# Swaps on a Three-Helix Minibinder Against a DUF721 Domain-Containing Protein

The target is a DUF721 domain-containing protein from Gammaproteobacteria.

Target sequence: MASDRRREGRRAARVVKDLLEERHRPRNALERLVKHAALRESWTEQLRAVLPPAIAPHCSVGDMDGARLTIHVVDSSWATRLRFELPKVEPALRALGDFAAVEEIRIRTAP

Starting binder sequence: DDDDDDEIDRLLENERFARALLREIREEQWRIRREGDGDDAEAEEEEKWFARVRDALEELIEVRREERAQ

Predicted complex (target, then binder):
């Protein structure tokens, strides 16, 4: 059972990789999407670096459109905790160059 | 370039990146459908390719979730 799941996981990962390397792939669009996904992951890492360690794993960046940052949180309990901590975190977050222009922070649950 | 390919392989092992990419793929597929009026065969083939990637990423994420649940 466990080894079957791990083999399925490797096979599924190979299918994704093969598709991303297909000759007929829409290369320009794909490059843009991959870079955007990597950017969002980078923003999440930066956010987590300024959050309290107990809260950080439950939060990620959902979107950032200049002045508005949307933070996704796994459930309403962690969202409530983040709301209490956010005023203390906000100055450290804005000290980061990517977040310097943020004026509004939205919190949404995204399981 | 070689650096981009290595980065993709490394990033696909990251669950957050895989989910972020899936979101990007879904949004791009929706954009193509919304903007397509059915007279561009290249756009239709591109949408089909994104649908295949979407399905593969969904399977990858689901299999990894099941693996962790045991």
């Amino acid at each position: 059972m466990a080894s079957d799941r791990r083999r399925e996981g490797r096979r599924a990962a190979r299918v994704v990789k093969d598709l991303l390397e297909e000759r007929h792939r829409p290369r320009n669009a794909l490059e843009r999407l991959v870079k955007h996904a990597a950017l969002r992951e980078s923003w999440t890492e930066q956010l987590r670096a300024v959050l309290p360690p107990a809260i950080a794993p439950h939060c990620s960046v959902g979107d950032m459109d200049g002045a508005r940052l949307t933070i996704h949180v796994v459930d309403s309990s962690w969202a409530t905790r983040l709301r209490f901590e956010l005023p203390k975190v906000e100055p450290a977050l804005r000290a980061l160059g990517d977040f310097a222009a943020v004026e509004e922070i939205r919190i949404r649950t995204a399981p | 370039d070689d650096d981009d390919d290595d980065e993709i392989d490394r990033l696909l092992e990251n669950e957050r990146f895989a989910r972020a990419l899936l979101r990007e793929i879904r949004e791009e597929q929706w954009r193509i459908r919304r903007e397509g009026d059915g007279d561009d065969a290249e756009a239709e083939e591109e949408e089909k390719w994104f649908a295949r990637v979407r399905d593969a990423l969904e399977e990858l994420i689901e299999v990894r979730r099941e693996e962790r649940a045991q």

No assay was run: every structure here, and every verdict on binding, is a model's prediction.

Trial 1. The candidate carried D1S/W49Y, one swap in the loop at the binder's start and one in helix 3. It was a better predicted binder than the starting design, and both swaps were carried into the baseline. Residue 1 had no steady target contact before or after. W49 had hydrogen-bonded to the backbone of target L19 and packed on target L19, L20, R25, P26 and L30. Y49 kept that hydrogen bond and the packing on L19, R25 and P26, while L20 and L30 dropped away. Tyrosine is smaller than tryptophan but still aromatic, with a polar hydroxyl, which may suit this mixed patch; the contacts alone, being fewer, do not explain the gain.

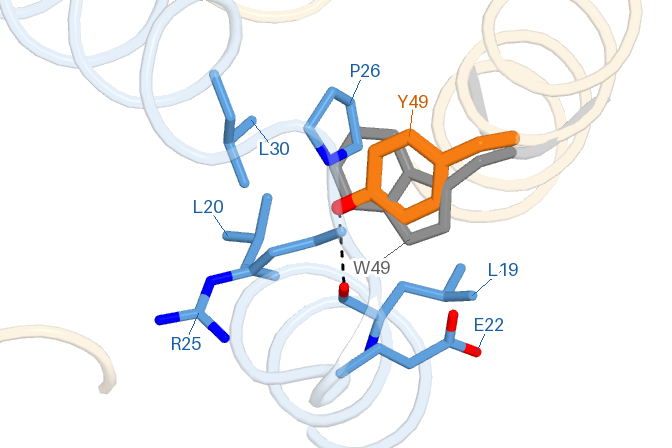
W49Y in close-up, with the old side chain in gray, the new one in orange and target residues L19, L20, E22, R25, P26 and L30 in blue. Dashes in these pictures mark polar contacts in a single prediction; the text counts only contacts that most of the models share.

Trial 2. Next came D5S/I8L/A20F, two swaps in helix 1 and one in helix 2. Together they were predicted to be beneficial, and all three joined the baseline. D5 had packed on target K17 but sat near the like-charged target E21; S5 hydrogen-bonded to both, and its backbone also bonded to K17. At position 8, isoleucine had only grazed target E21, whereas leucine packed on K17, L20 and E21. A20 had touched target A37 alone, and F20 spread over A37, R40 and E41. A plausible reading is that lost charge repulsion and added nonpolar surface both helped, though the trial cannot divide the credit.

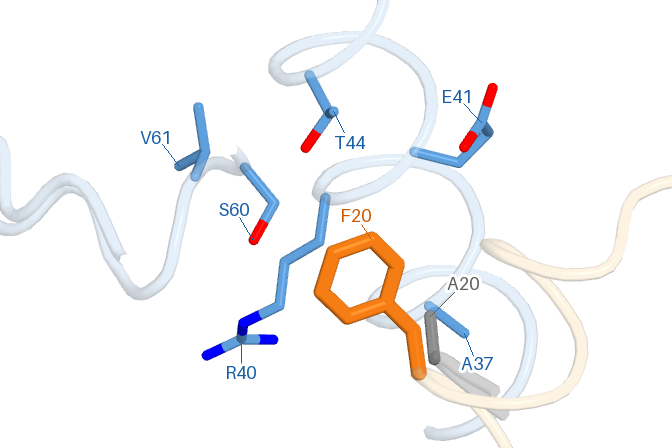
A20F in close-up, with target residues A37, R40, E41, T44, S60 and V61.

Trial 3. A single swap, V63E, was made near the end of helix 3. It was predicted to be neutral, so the baseline kept its valine. V63 had packed on target E8; E63 merely brushed target G9 and A12, and neighboring binder residues E66 and E67 lost contacts with target R5. Glutamate brings a negative charge to a spot beside the acidic E8, so little gain would be expected from it, yet the predicted cost was also negligible.

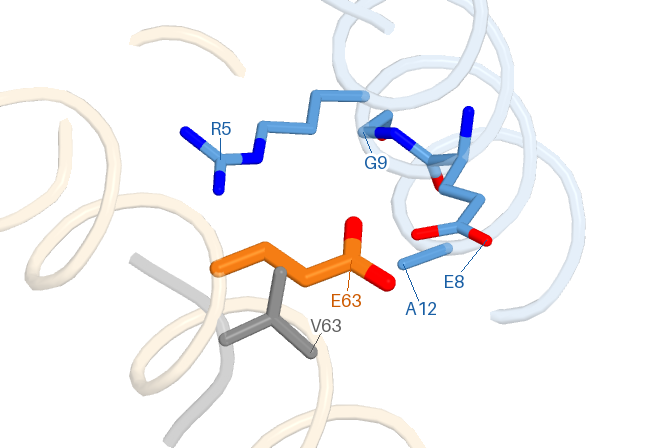
V63E in close-up, with target residues R5, E8, G9 and A12.

Trial 4. Here the candidate differed from the baseline only by E24D, in the middle of helix 2. It outperformed the baseline in silico, and D24 was carried forward. E24 had packed on target L33 and H36 and formed a salt bridge with target R40. D24 still packed on L33, now hydrogen-bonded to H36, and gave up the salt bridge. Aspartate keeps the negative charge on a shorter side chain, which perhaps fits better beside H36. Since this swap was tried alone, the predicted improvement belongs to it.

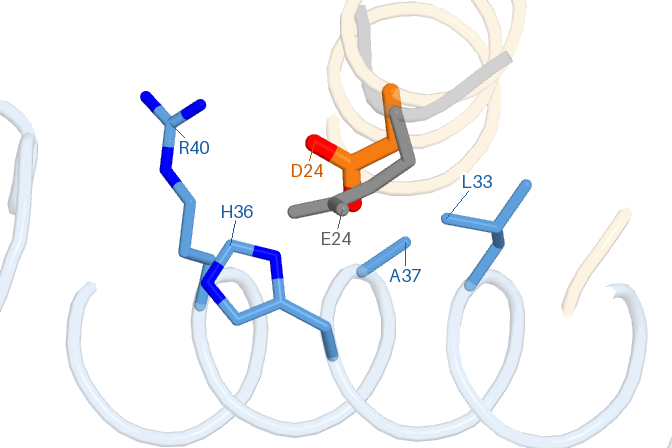
E24D in close-up, with target residues L33, H36, A37 and R40.

Trial 5. R23L, one position earlier in helix 2, was tested by itself. The prediction was neutral, and R23 stayed in the baseline. The arginine had been close to target R40, a pairing of like charges; the leucine only skimmed the same residue. Removing a repulsion may have been offset by how little the leucine found to pack against.

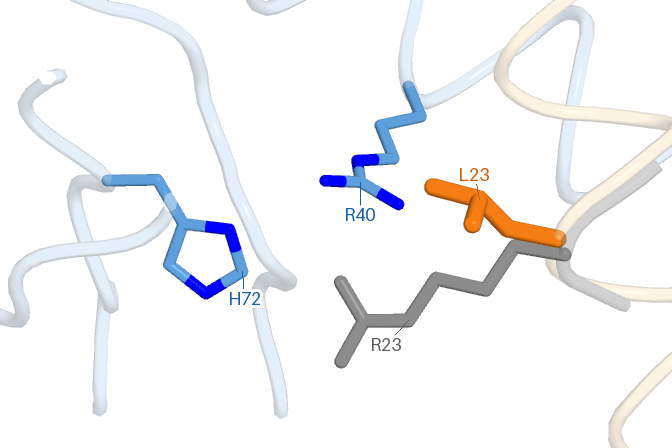
R23L in close-up, with target residues R40 and H72.

Trial 6. The swaps F20I/D24T/Y49K changed two helix 2 positions and one in helix 3. This candidate was a poorer predicted binder than the baseline, and none of the three was kept. F20 had packed on target A37, R40, E41 and S60; I20 lost only S60. T24 still packed on target L33 but exchanged the hydrogen bond to H36 for one to R40. K49 kept the bond to the backbone of target L19 and gained a salt bridge with target E22, at the price of packing on L19, R25 and P26. Losing aromatic surface at 20 and 49 may have outweighed the new charge pair, but the swaps were not separated.

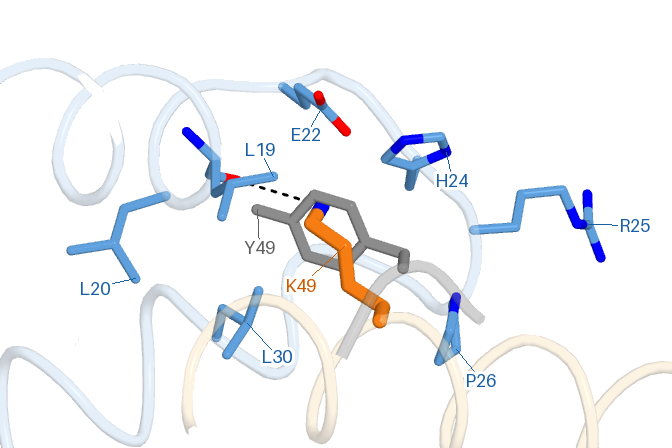
Y49K in close-up, with target residues L19, L20, E22, H24, R25, P26 and L30.

Trial 7. L8H/D9G altered two neighbors in helix 1. The pair was predicted to be neutral, and the baseline was unchanged. L8 had packed on target L20 and E21; H8 kept L20 and hydrogen-bonded to E21. D9 had packed on target K17 and formed a salt bridge with it, while G9, having no side chain, scarcely met it. Binder S5 also lost its side-chain hydrogen bonds to K17 and E21. So much lost contact at no predicted cost suggests that this end of the interface contributes modestly, unless one swap masked the other.

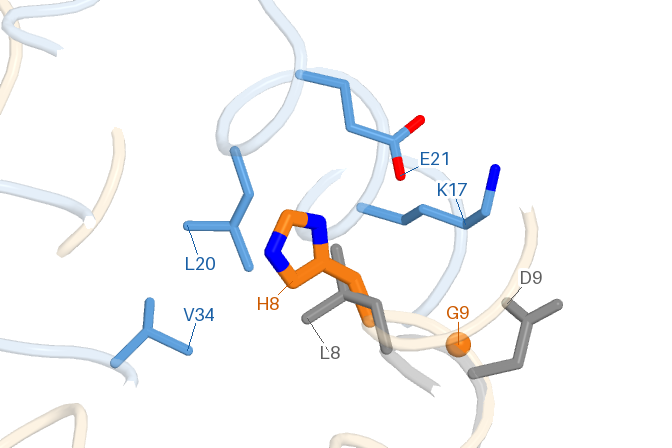
L8H and D9G in close-up, with target residues K17, L20, E21 and V34.

Trial 8. L11A/A56V trimmed a side chain in helix 1 and enlarged one in helix 3. The pair was predicted to be strongly deleterious, and both swaps were dropped. L11 had packed on target A38; A11 reached nothing steadily. A56 had packed on target V16, and V56 added A12 and V15. Because contacts at 56 increased, the loss at 11 is one possible cause, but crowding by the bulkier valine is another, and the trial does not decide between them.

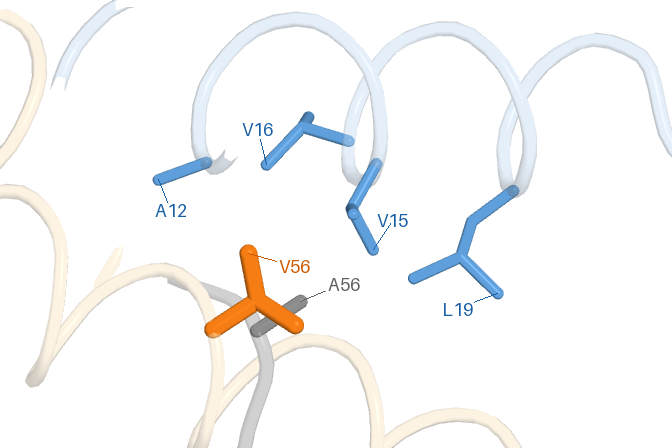
A56V in close-up, with target residues A12, V15, V16 and L19.

Trial 9. The next candidate combined R16A/L21S, both in helix 2. It underperformed the baseline in silico by a wide margin and was set aside. R16 had packed on target E41, T44 and R48 and formed a salt bridge with E41, despite lying near the like-charged R48; A16 made no steady contact. L21 had packed on target L33, V34 and A37, and S21 kept only L33. Losing a charge pair and nonpolar surface together would be expected to hurt, though the shares are unknown.

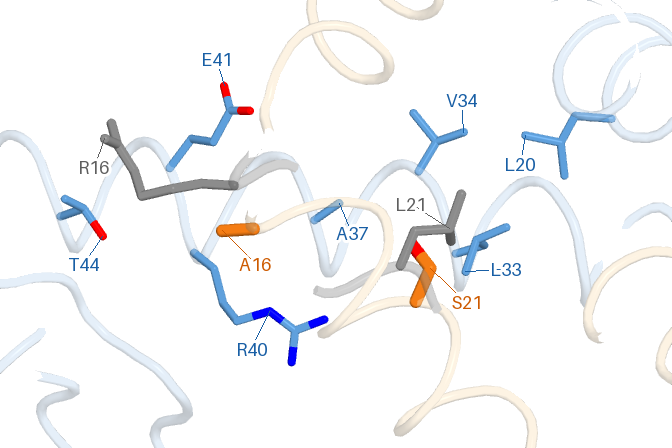
R16A and L21S in close-up, with target residues L20, L33, V34, A37, R40, E41 and T44.

Trial 10. R16K/F20Q/R52H touched helix 2 twice and helix 3 once. Relative to the baseline, this was a far poorer predicted binder, and all three swaps were discarded. K16 stayed near target R48 but lost the salt bridge with target E41. Q20 packed on target R40 alone. R52 had packed on target L19 and paired with target E22, whereas H52 only grazed L19. Weakened charge pairing and less nonpolar contact are together a reasonable explanation, with no single swap to blame.

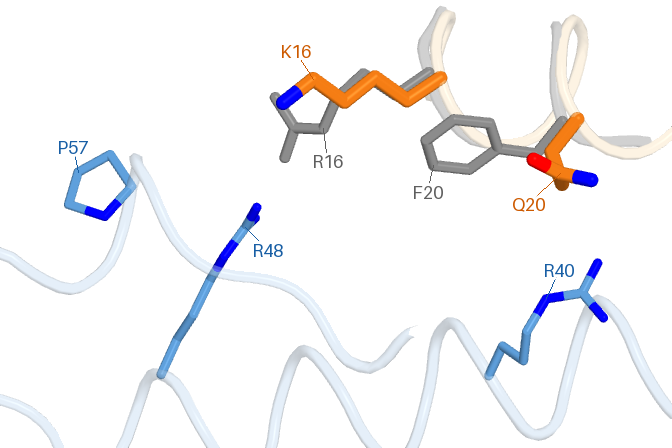
R16K and F20Q in close-up, the old binder laid onto the new pose, with target residues R40, R48 and P57.

Trial 11. The candidate with F20S/V63I paired a helix 2 swap with one in helix 3. A large predicted loss followed, and the baseline stood. S20 hydrogen-bonded to target R40 through both side chain and backbone, but no longer packed on A37, R40, E41 or S60. I63 kept target E8 and added R5. The likelier source of the loss is the small, polar serine replacing a large aromatic, although the swaps were not tested apart.

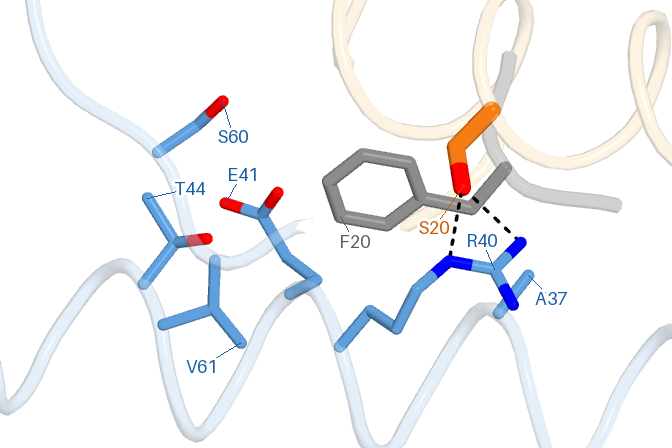
F20S in close-up, with target residues A37, R40, E41, T44, S60 and V61.

Trial 12. I25M, in helix 2, was made alone. It was predicted to be strongly deleterious, and I25 was retained. The isoleucine had only skimmed target L30 and L33, while M25 packed on L30. Elsewhere, D24 lost its packing on target L33 and F50 its packing on P26, even as other contacts appeared. These modest changes do not account for so large a drop.

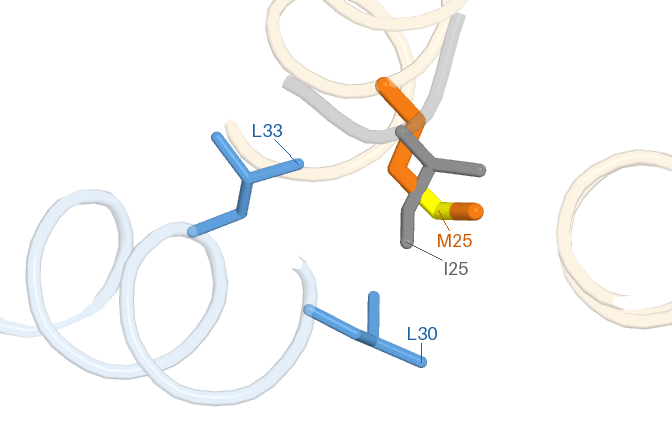
I25M in close-up, with target residues L30 and L33.

Trial 13. N14T/V53T placed threonine in the loop between helices 1 and 2 and in helix 3. The outcome was a much poorer predicted binder, so neither swap was adopted. N14 had hydrogen-bonded to target E41 and packed on it; T14 barely met it. V53 had packed on target L19, and T53 packed on L30 instead. Threonine is more polar than valine, which may suit this greasy area less well, but the lost bond at 14 could matter equally.

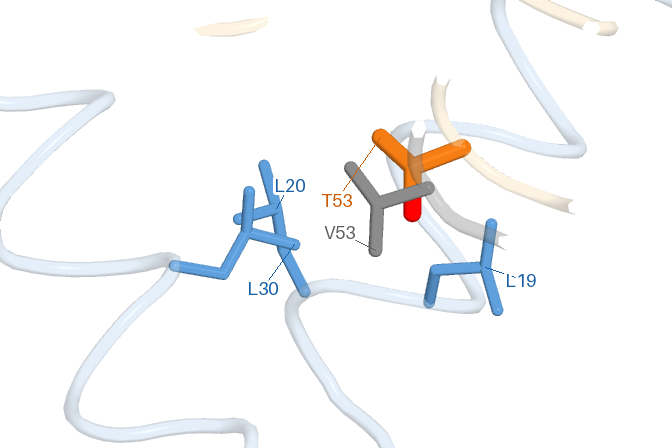
V53T in close-up, with target residues L19, L20 and L30.

Trial 14. L12F/F17D/E59D changed one residue in each helix. The candidate fell far below the baseline in silico, and nothing was carried forward. In the baseline, L12 packed on target V16 and K17, F17 on target V34, A37, A38 and E41, and E59 just grazed target A12. The model gave no trustworthy placement for the new complex, so its contacts cannot be read. Putting a charged aspartate where an aromatic had met nonpolar residues is a likely contributor, not a proven one.

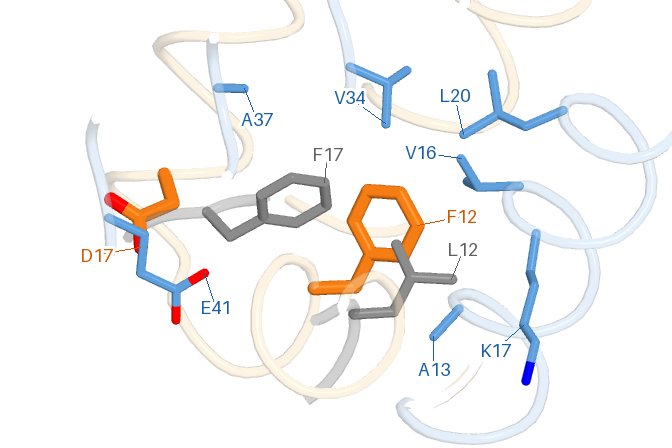
L12F and F17D in close-up, with target residues A13, V16, K17, L20, V34, A37 and E41.

Trial 15. S5K/F20Y joined a helix 1 swap to one in helix 2. It was predicted to be heavily deleterious, and the baseline kept S5 and F20. K5 lost the hydrogen bonds to target K17 and E21 and only brushed those residues. Y20 kept its packing on target A37, R40 and E41 and gained hydrogen bonds, including one to T44. With position 20 still well engaged, a lysine set near the like-charged K17 is one candidate cause, but the contacts do not settle it.

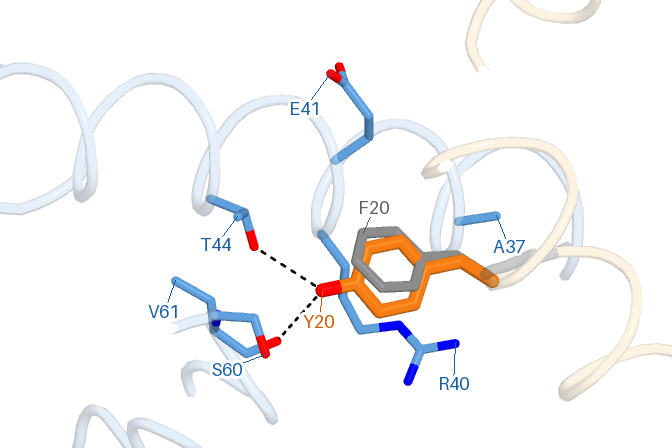
F20Y in close-up, with target residues A37, R40, E41, T44, S60 and V61.

Trial 16. L60V was a lone swap in helix 3. The prediction was strongly unfavorable, and L60 remained. The leucine had packed on target A12, A13 and V16; the valine held the two alanines but lost V16. A shorter side chain filling less of this nonpolar patch fits the result, and here the predicted loss can be assigned to the one swap.

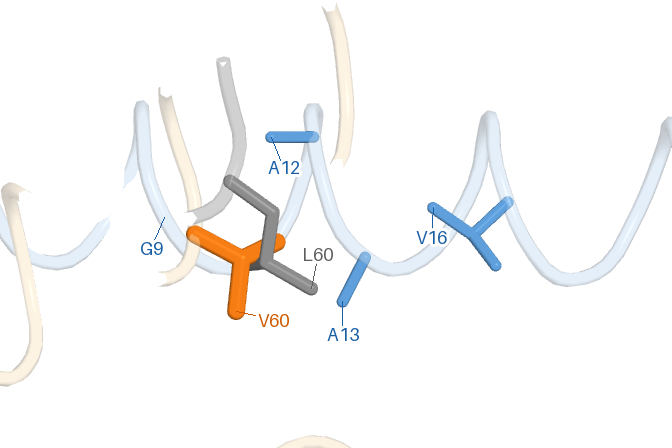
L60V in close-up, with target residues G9, A12, A13 and V16.

Trial 17. F20N/E46L combined a helix 2 swap with one at the start of helix 3. It was a far poorer predicted binder than the baseline, and both swaps were rejected. N20 kept only a backbone hydrogen bond to target R40, with none of the phenylalanine's packing. L46 packed on target P26, just as E46 had. The polar asparagine is therefore the more probable culprit, though the pair was never split.

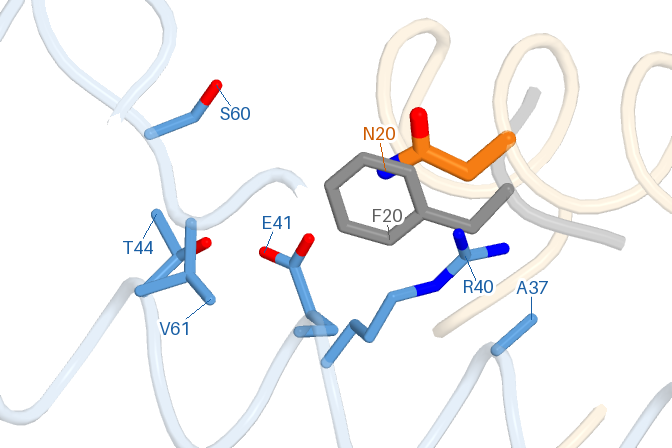
F20N in close-up, with target residues A37, R40, E41, T44, S60 and V61.

The best design overall is the baseline set in trial 4, which carries D1S/D5S/I8L/A20F/E24D/W49Y and is a far better predicted binder than the start.

Final binder sequence: SDDDSDELDRLLENERFARFLLRDIREEQWRIRREGDGDDAEAEEEEKYFARVRDALEELIEVRREERAQ

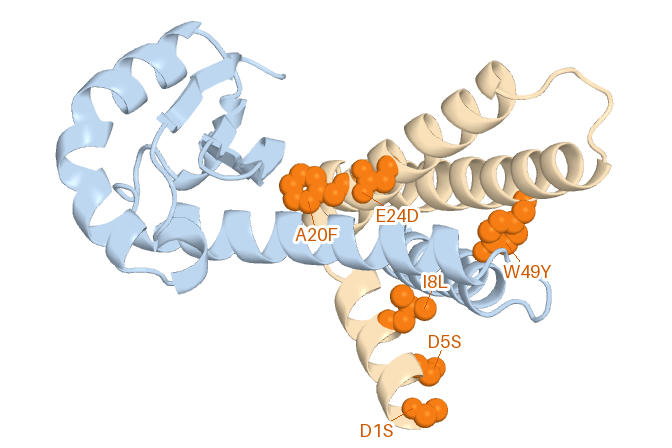
The whole final complex, with the target in pale blue, the binder in pale orange and the side chains that differ from the start as orange spheres.

What this target wants, according to the predictions, is a nonpolar core framed by well-matched charges. In helix 3, the predictions favor leucine at 60, against target A12, A13 and V16; even valine was costly there. Position 49 favors an aromatic that can also hydrogen-bond, with tyrosine preferred to tryptophan in a pair whose other swap touched nothing. In helix 2, phenylalanine is the best residue seen at 20, over target A37, R40 and E41. Isoleucine, glutamine, serine, asparagine and tyrosine all appeared there in losing candidates, but always with other swaps, so that preference is strong only as a pattern.

Around this core, aspartate at 24 is favored beside target H36, and isoleucine at 25 should be left alone even though its contacts do not show why. Arginine at 16 appears valuable for pairing with target E41, since both alanine and lysine there came with large losses, again in combinations. Nonpolar residues at 11, 12, 17, 21 and 53 are prudent to keep, with the same caution. Positions 23 and 63 look tolerant: R23L and V63E, each tried alone, changed little.

The things to avoid are polar or shortened side chains facing the nonpolar patches, and trust in any single new contact. A salt bridge between D24 and target R40 appeared in many of the weakest candidates, so gaining one was no sign of better predicted binding.